# Antibody mutations at the interface with a cyanobacterial NAD(P)H-binding protein

The target is an NAD(P)H-binding protein from Cyanophyceae.

Target sequence, possibly a single domain (its residues carry no prefix): MSIPCHVLVTGATGRTGSIVVQKLQQRPEQFTVRGFARSEQKVQDLFGTTDGFYFGDIRDSQSLEGAIAGCDALVILT

Starting antibody Fv (heavy chain H: and light chain L:, each numbered sequentially): VH: EVQLVESGGGLVKPGGSLKLSCAASGFAFGFLWMSWVRQSPEKRLEWVATIENDGGGTYYPDSVKGRFTISRDNAKNTLYLQMSSLRSDDTAIYYCTRKGVFSPAFEYWGQGTILTVSS VL: DIVVTQSPKFMSTSAGDRVSITCKARQDIYNVLNWYQQKPGQSPKLLIYRASNRHTGVPDRFTGSGSGTDFTLTISSVQSEDVADYFCQQSYSPPTTFGAGTKLELK

The predicted pose of the binder on its target:
């Protein structure tokens, strides 16, 4: 069964976004998570890694295209 | 670079208490959940505690519930494990751990601190 | 609690050999099974998460496969630095639980 809902979280470097990522991560049977953020350095500073993040501007649909591929849900936080 | 450094292990008699510390660096400690995992002398790994980023939720398996308390001081970037009513089968290496951002697995581990419970 | 059972408990092999370690869960855990390597004197290190995803920096000779209840870690050509204990972990349902480990040695 391919239960995991594949979720993209925008604004993942914000306090709300980082909390959302972590709460979804606690339910790996229901969710997989990837992040979208503008700043690689801010992601590195916050999480200690950039692994699994896509980078770009949420207002530019072309920058989102690769990030949303294969996702079932989008959590938009600004 | 994420670094986790445990301290405070030692020799304790059954029924005793001990508090472990874990100094964290290389990430925004107050934004991330943290855990403790222990490894027995027989090499058995067991998850023993998890705490939410703000301390609002704490989680334990039945084997330690009521005897262990996980806590954190985000101003000092430090994770704690208060252990009480210690038994010989609590003897283990205690690891401070953190999950990866998009992985359900424990991706970051300290070097561990040793607790020995012996009469 | 979901028990996961590893086999074999130990194995002795020659450099260059292909080896496999199995992990069996007592109930369906879908693909939420992780693998760790622990070299002598070191902390565990993540190899594979969610059955088949190689963690960053892990050599491609390490492959995870399986779903449901039966999972396999395969080392396609064992190197001397692969001498270690290997552990599986189900992270599908709390409490997360680990297998008892498999010790890999070279002849």

All structures and outcomes described here are computed predictions, and none comes from an experiment.

## 1. H:R98V/L:Y30L

H:R98, in CDR-H3, hydrogen-bonds to the backbone of F47, while L:Y30, in CDR-L1, only grazes M1. The variant ranks far lower than the starting design, which remains the running best. No reliable pose is predicted. Valine cannot reproduce the arginine's side-chain hydrogen bond, a plausible cause, although the two mutations are not separated.

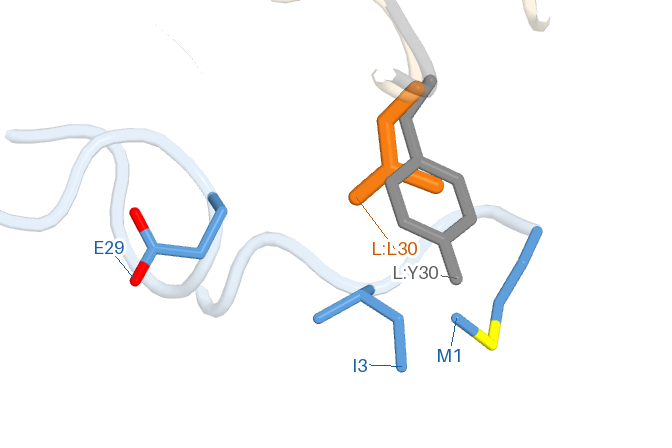
L:Y30L near M1, I3 and E29, with the variant laid onto the earlier design's pose, the old side chain in gray, the new in orange and target residues in blue. These views use one predicted model apiece and draw its polar contacts as dashes; the description keeps to bonds found in a majority of the models.

## 2. L:Y30R

Here the tyrosine that brushes M1 becomes arginine, with no other change. Computed binding goes up, and the variant becomes the running best. L:R30 hydrogen-bonds to the backbone of E29, while H:F31 loses a backbone hydrogen bond to Q22. A long, flexible donor probably reaches this target loop better than the aromatic ring does.

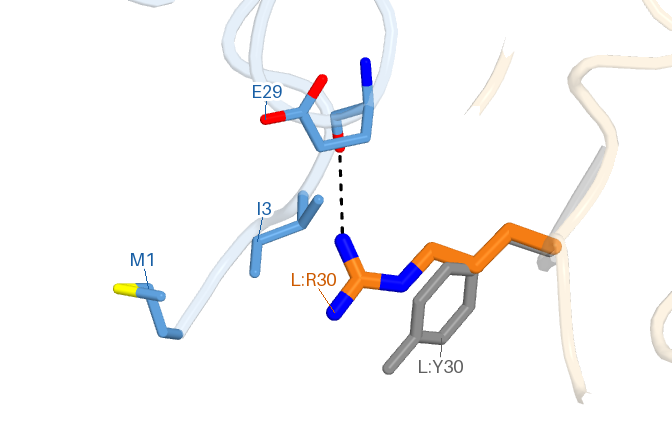
L:Y30R with target residues M1, I3 and E29.

## 3. H:F31Y/H:G56S/H:K99Q/L:P95S

H:F31, in CDR-H1, lies against S18 and L46, and H:K99, in CDR-H3, rests on Q25. Neither H:G56 in CDR-H2 nor L:P95 in CDR-L3 has a lasting target contact. The combination ranks higher, and all four mutations are carried forward.

H:Y31 keeps the same packing partners, and both serines stay clear of the target. H:Q99 hydrogen-bonds to Q26, and H:F102 gains a backbone hydrogen bond to Q25. A neutral amide may suit this glutamine-rich helix, but no single mutation can be credited.

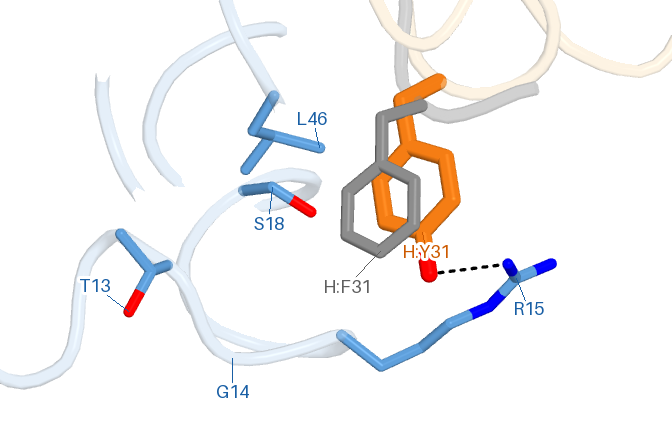
H:F31Y with target residues T13, G14, R15, S18 and L46.

## 4. L:N31D

This mutation places a negative charge on a CDR-L1 residue that makes no steady contact with the target. Computed binding is essentially unchanged, and the running best stands. The aspartate also stays out of contact. L:R50, in CDR-L2, loses its hydrogen bond to the backbone of the target's F31, apparently at little cost.

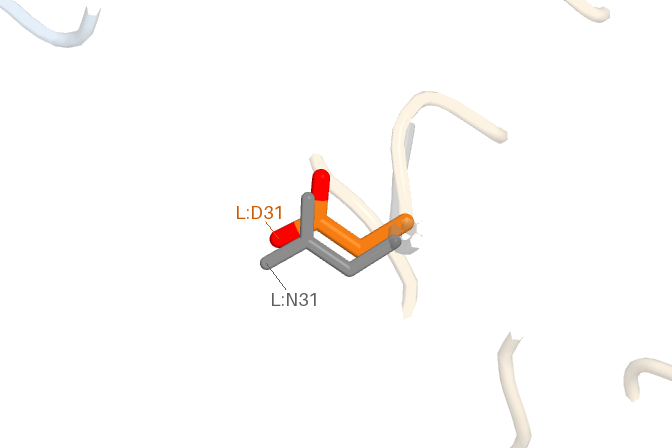
L:N31D, with no target residue near enough to be drawn.

## 5. H:F27L

H:F27, in CDR-H1, packs against F47. Replacing it with leucine is computed to be strongly unfavorable, and the mutation is dropped. The antibody can no longer be placed on the target with confidence. Since leucine is also hydrophobic, the size or flat face of the ring probably matters, either for meeting F47 or for shaping the loop.

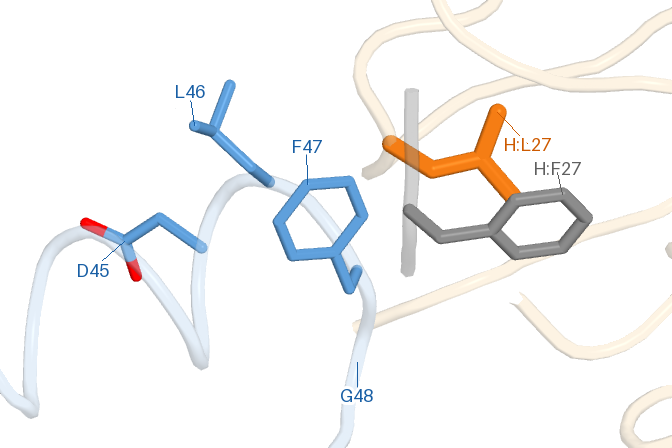
H:F27L with target residues D45, L46, F47 and G48.

## 6. H:A28I/H:F29L

In the same loop, H:A28 packs on L46 and forms backbone-to-backbone hydrogen bonds with D45 and L46, whereas H:F29 has no persistent target contact. The variant ranks higher and takes over as the running best.

H:I28 retains the packing and backbone bond with L46, though not the bond to D45, and H:L29 remains out of contact. H:Y31 now also reaches F47, while H:F102 loses its backbone bond to Q25. A larger aliphatic side chain may cover L46 better, or the leucine may resettle the loop; the pair does not distinguish these explanations.

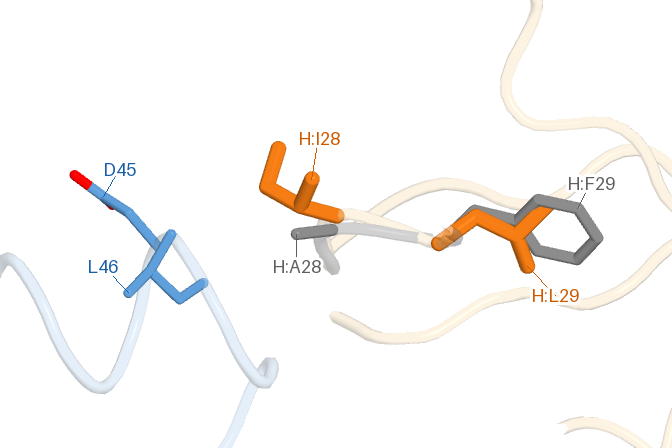
H:A28I/H:F29L with target residues D45 and L46.

## 7. H:I28T/H:Y31D/H:Q99E/L:R50T

H:I28 holds L46, H:Y31 lies against S18, L46 and F47, and H:Q99 hydrogen-bonds to Q26. L:R50 packs on P28 and bonds to the backbone of P28 and F31. Computed binding goes down sharply, so none of the mutations is kept. No dependable pose emerges. Polar or charged groups probably suit the hydrophobic L46–F47 patch poorly, and threonine lacks the arginine's reach, but their individual costs are unknown.

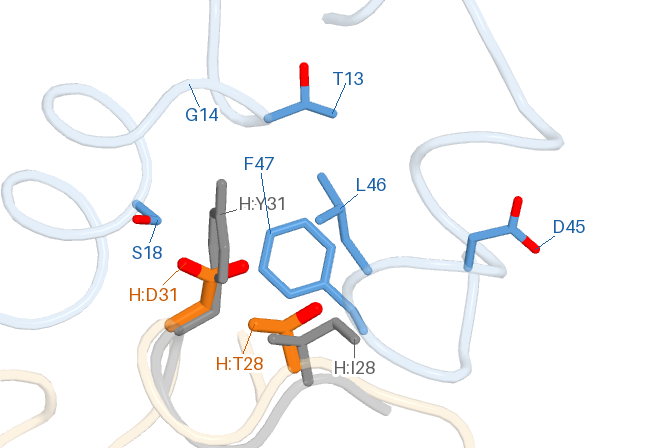
H:Y31D/H:I28T with target residues T13, G14, S18, D45, L46 and F47.

## 8. H:Y31S/H:R98K/H:F102L/H:S103G

Besides H:Y31 on the L46–F47 patch and H:R98 at the F47 backbone, this variant alters two more CDR-H3 residues. H:F102 nestles among V21, V33, R34, G35, D51, G52 and F53, and H:S103 makes a backbone hydrogen bond to Q25. The variant ranks far below the running best and is discarded.

Its position on the target is too uncertain to assign contacts. Removing aromatic rings may leave hydrophobic surface uncovered, lysine may not reproduce the arginine's bonding geometry, and glycine may loosen the loop. Any of these could contribute.

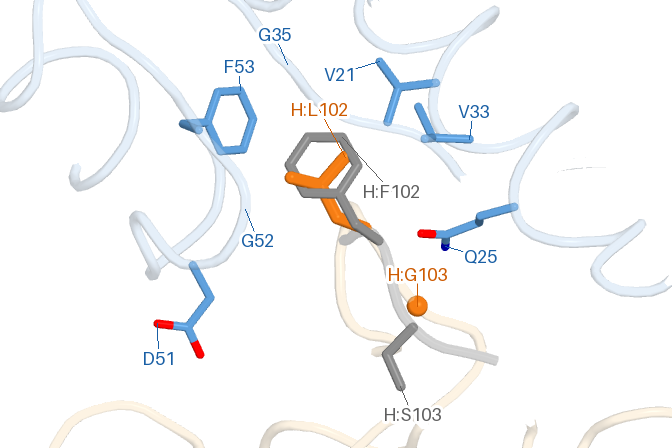
H:F102L/H:S103G with target residues V21, Q25, V33, G35, D51, G52 and F53.

## 9. H:F102W/L:H55S

The ring of H:F102, seated between the helix residue V21 and the target's strands, is enlarged. L:H55, in CDR-L2, has only a glancing contact with D51. The pair is computed to be highly unfavorable and is not retained.

H:W102 still packs on V33, R34 and G52 and hydrogen-bonds to the D51 backbone, but no longer packs on V21, G35 or F53. The backbone bond to Q25 passes from H:S103 to H:V101, and L:S55 makes no steady contact. The indole seems too large to sit as phenylalanine does, although the serine may share responsibility.

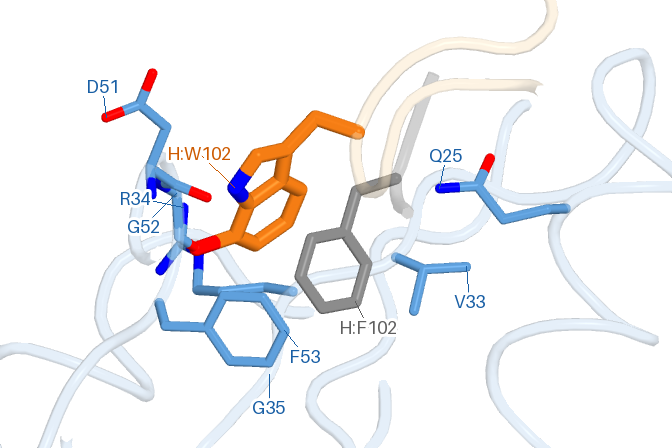
H:F102W with target residues Q25, V33, R34, G35, D51, G52 and F53.

## 10. H:G26T/H:Q99M/L:R50H/L:T56H

H:G26, in CDR-H1, skims Q44, D45, F47 and G48. The other residues are hydrogen-bond partners: H:Q99 for Q26, L:R50 for the P28 and F31 backbone, and L:T56, in CDR-L2, for D51. The variant ranks much lower, leaving the running best in place.

H:T26 remains peripheral, H:M99 packs on Q25, L:H50 scarcely reaches P28 and T32, and L:H56 rests on D51. The old side-chain hydrogen bonds are gone, and a new backbone bond from H:G100 to Q25 seemingly does not compensate.

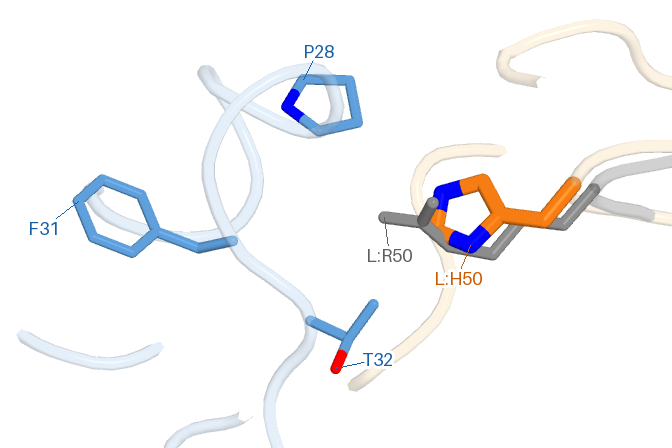
L:R50H with target residues P28, F31 and T32.

## 11. L:N31D/L:S93T

L:N31D is now paired with a conservative mutation in CDR-L3, and neither original residue engages the target. The variant ranks about level with the running best and is not adopted. The new side chains also lack steady contacts. L:R50 again loses its bond to the F31 backbone, which suggests that this particular bond is dispensable.

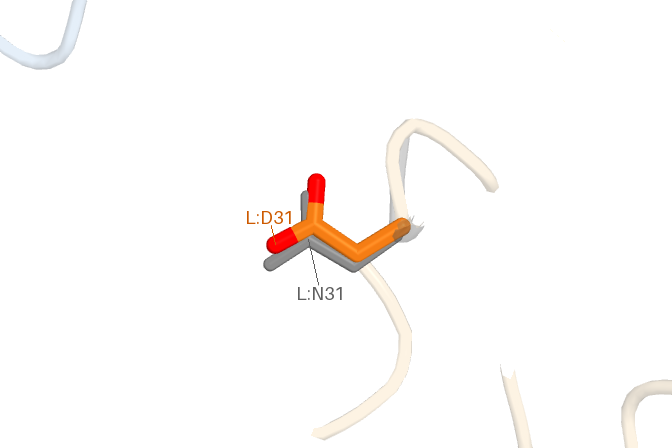
L:N31D, shown without target residues because none lies close enough.

## 12. H:G100D/L:R30L

H:G100, in CDR-H3, lightly touches Q25, while L:R30 packs on I3 and bonds to the E29 backbone. Computed binding goes down, and the running best keeps its glycine and arginine.

L:L30 packs on E29 but cannot donate a side-chain hydrogen bond. H:D100 makes a backbone bond to Q25 as H:S103 loses its own. H:Q99 gains a bond to Q25, H:V101 gains a backbone bond to Q22, and L:T56 packs on D51. The decline despite these additions fits a preference for arginine at L:30, though the aspartate may also disturb CDR-H3.

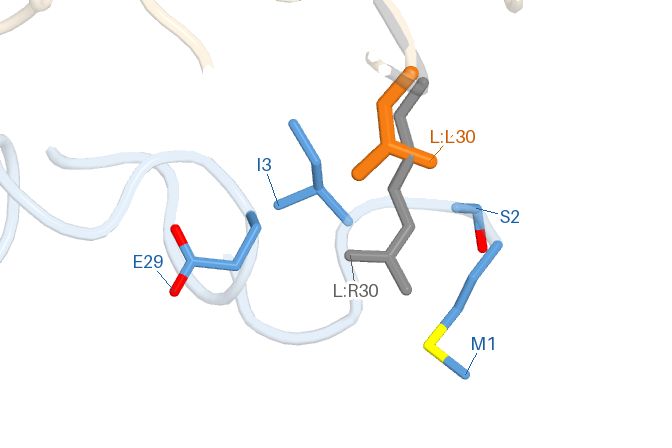
L:R30L with target residues M1, S2, I3 and E29.

## 13. H:E107A

H:E107, in CDR-H3, sits close to the similarly charged D51, and alanine removes its charge. Computed binding hardly moves, so the glutamate stays. H:A107 has no stable target contact. Either the repulsion is weak, or its relief is offset by something the contacts do not reveal.

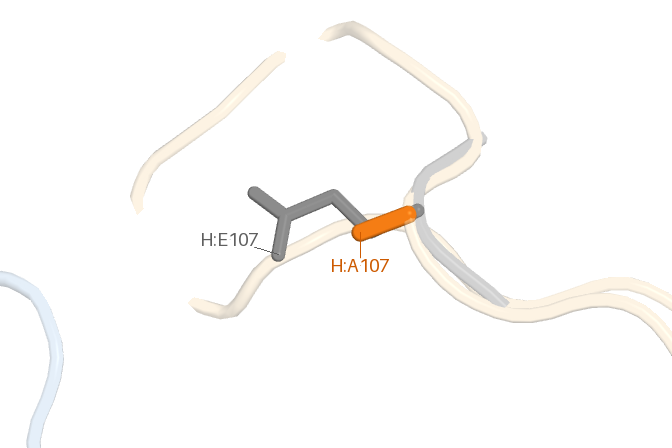
H:E107A, with no target residue within drawing range.

## 14. H:E52R/H:Q99L

H:E52, in CDR-H2, forms a salt bridge with K23, and H:Q99 bonds to Q26 on the same helix. Together the mutations are computed to be very unfavorable, and both are rejected. H:R52 only brushes Q26, and H:L99 has no steady contact. Charge reversal near K23 and loss of the amide are both plausible causes, since each removes a polar link to the helix.

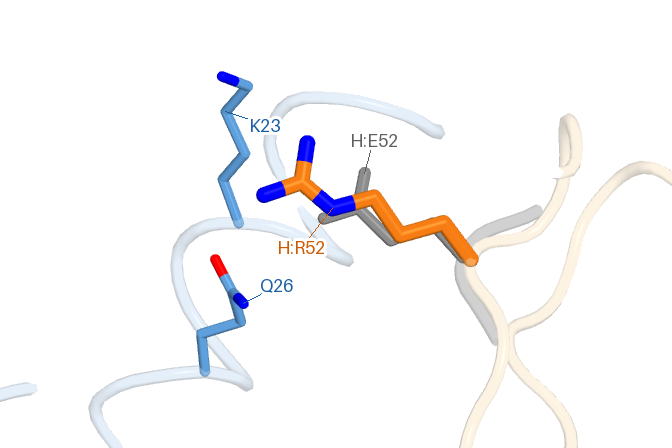
H:E52R with target residues K23 and Q26.

## 15. H:L32F

H:L32, in CDR-H1, packs against F47 and is here enlarged to phenylalanine. Computed binding goes down steeply, and the leucine is retained. The prediction gives no trustworthy pose. H:F27, H:Y31 and H:V101 also crowd around F47, so there may be no room for another ring.

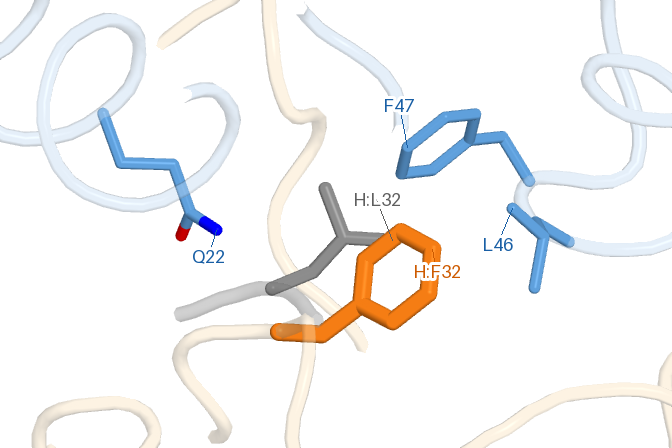
H:L32F with target residues Q22, L46 and F47.

## 16. H:Y108F/L:R50K

H:Y108, in CDR-H3, makes marginal contact with G48 and T49, while L:R50 packs on P28 and bonds to the P28 and F31 backbone. This conservative pair ranks lower and is not carried forward.

H:F108 loses contact, and L:K50 only grazes P28, F31 and T32, although L:V32 gains packing on E29. Positive charge alone seems insufficient to grip this loop. Because the F31 bond appears dispensable, the hold on P28 is the likelier loss, though the missing tyrosine hydroxyl may also matter.

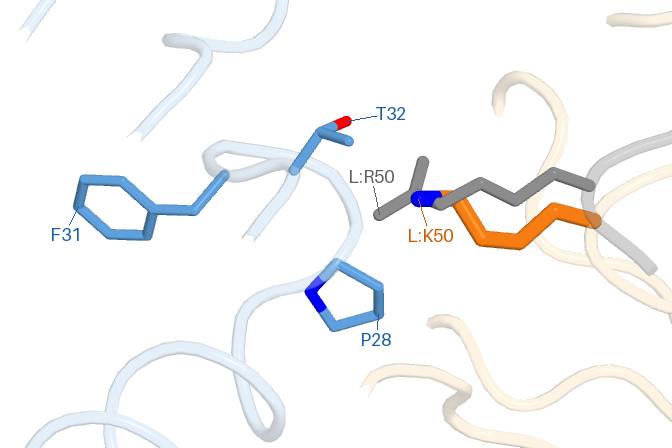
L:R50K with target residues P28, F31 and T32.

## The best design and what the predictions favor

The best design overall is variant 6, which carries H:A28I/H:F29L/H:F31Y/H:G56S/H:K99Q/L:Y30R/L:P95S. It ranks far higher than the starting design, and its interface is predicted with moderate confidence.

Final sequence: VH: EVQLVESGGGLVKPGGSLKLSCAASGFILGYLWMSWVRQSPEKRLEWVATIENDGSGTYYPDSVKGRFTISRDNAKNTLYLQMSSLRSDDTAIYYCTRQGVFSPAFEYWGQGTILTVSS VL: DIVVTQSPKFMSTSAGDRVSITCKARQDIRNVLNWYQQKPGQSPKLLIYRASNRHTGVPDRFTGSGSGTDFTLTISSVQSEDVADYFCQQSYSPSTTFGAGTKLELK

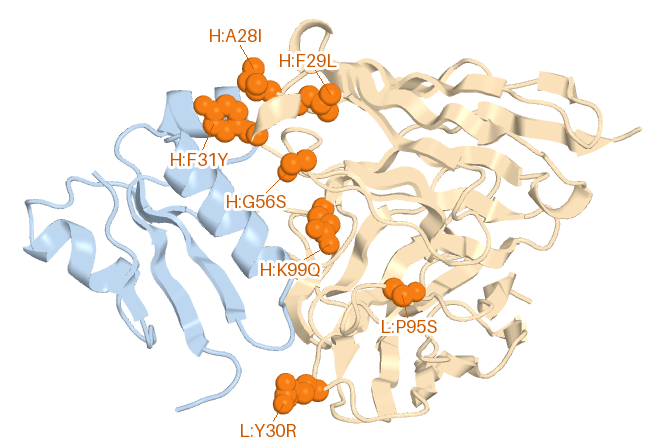
The whole final complex, with the target in pale blue, the binder in pale orange and side chains that differ from the start as orange spheres.

The predictions favor closely fitted hydrophobic side chains around L46 and F47: phenylalanine at H:27, leucine at H:32 and, less certainly, isoleucine at H:28 and an aromatic residue at H:31. Arginine at H:98 bonds to the F47 backbone. Beside this patch, H:V101 covers F47 and F53, and phenylalanine appears to be the preferred size for H:102, among V21, V33 and F53.

Along the Q22–Q26 helix, the favored design combines H:W33 packing with polar partners, glutamate at H:52 for K23 and glutamine at H:99 for Q26. At the P28–E29 loop, the predictions favor arginines that reach the backbone from L:30 and L:50. The evidence is most direct for H:27, H:32 and L:30, which are mutated singly; the other preferences rest on combined mutations or on contacts alone.

The predictions argue against resizing the tightly packed hydrophobic residues, placing charge on the L46–F47 patch, reversing the charge facing K23, or shortening the contacting arginines. The mutations tried at L:31, L:93 and H:107 make little difference to computed binding.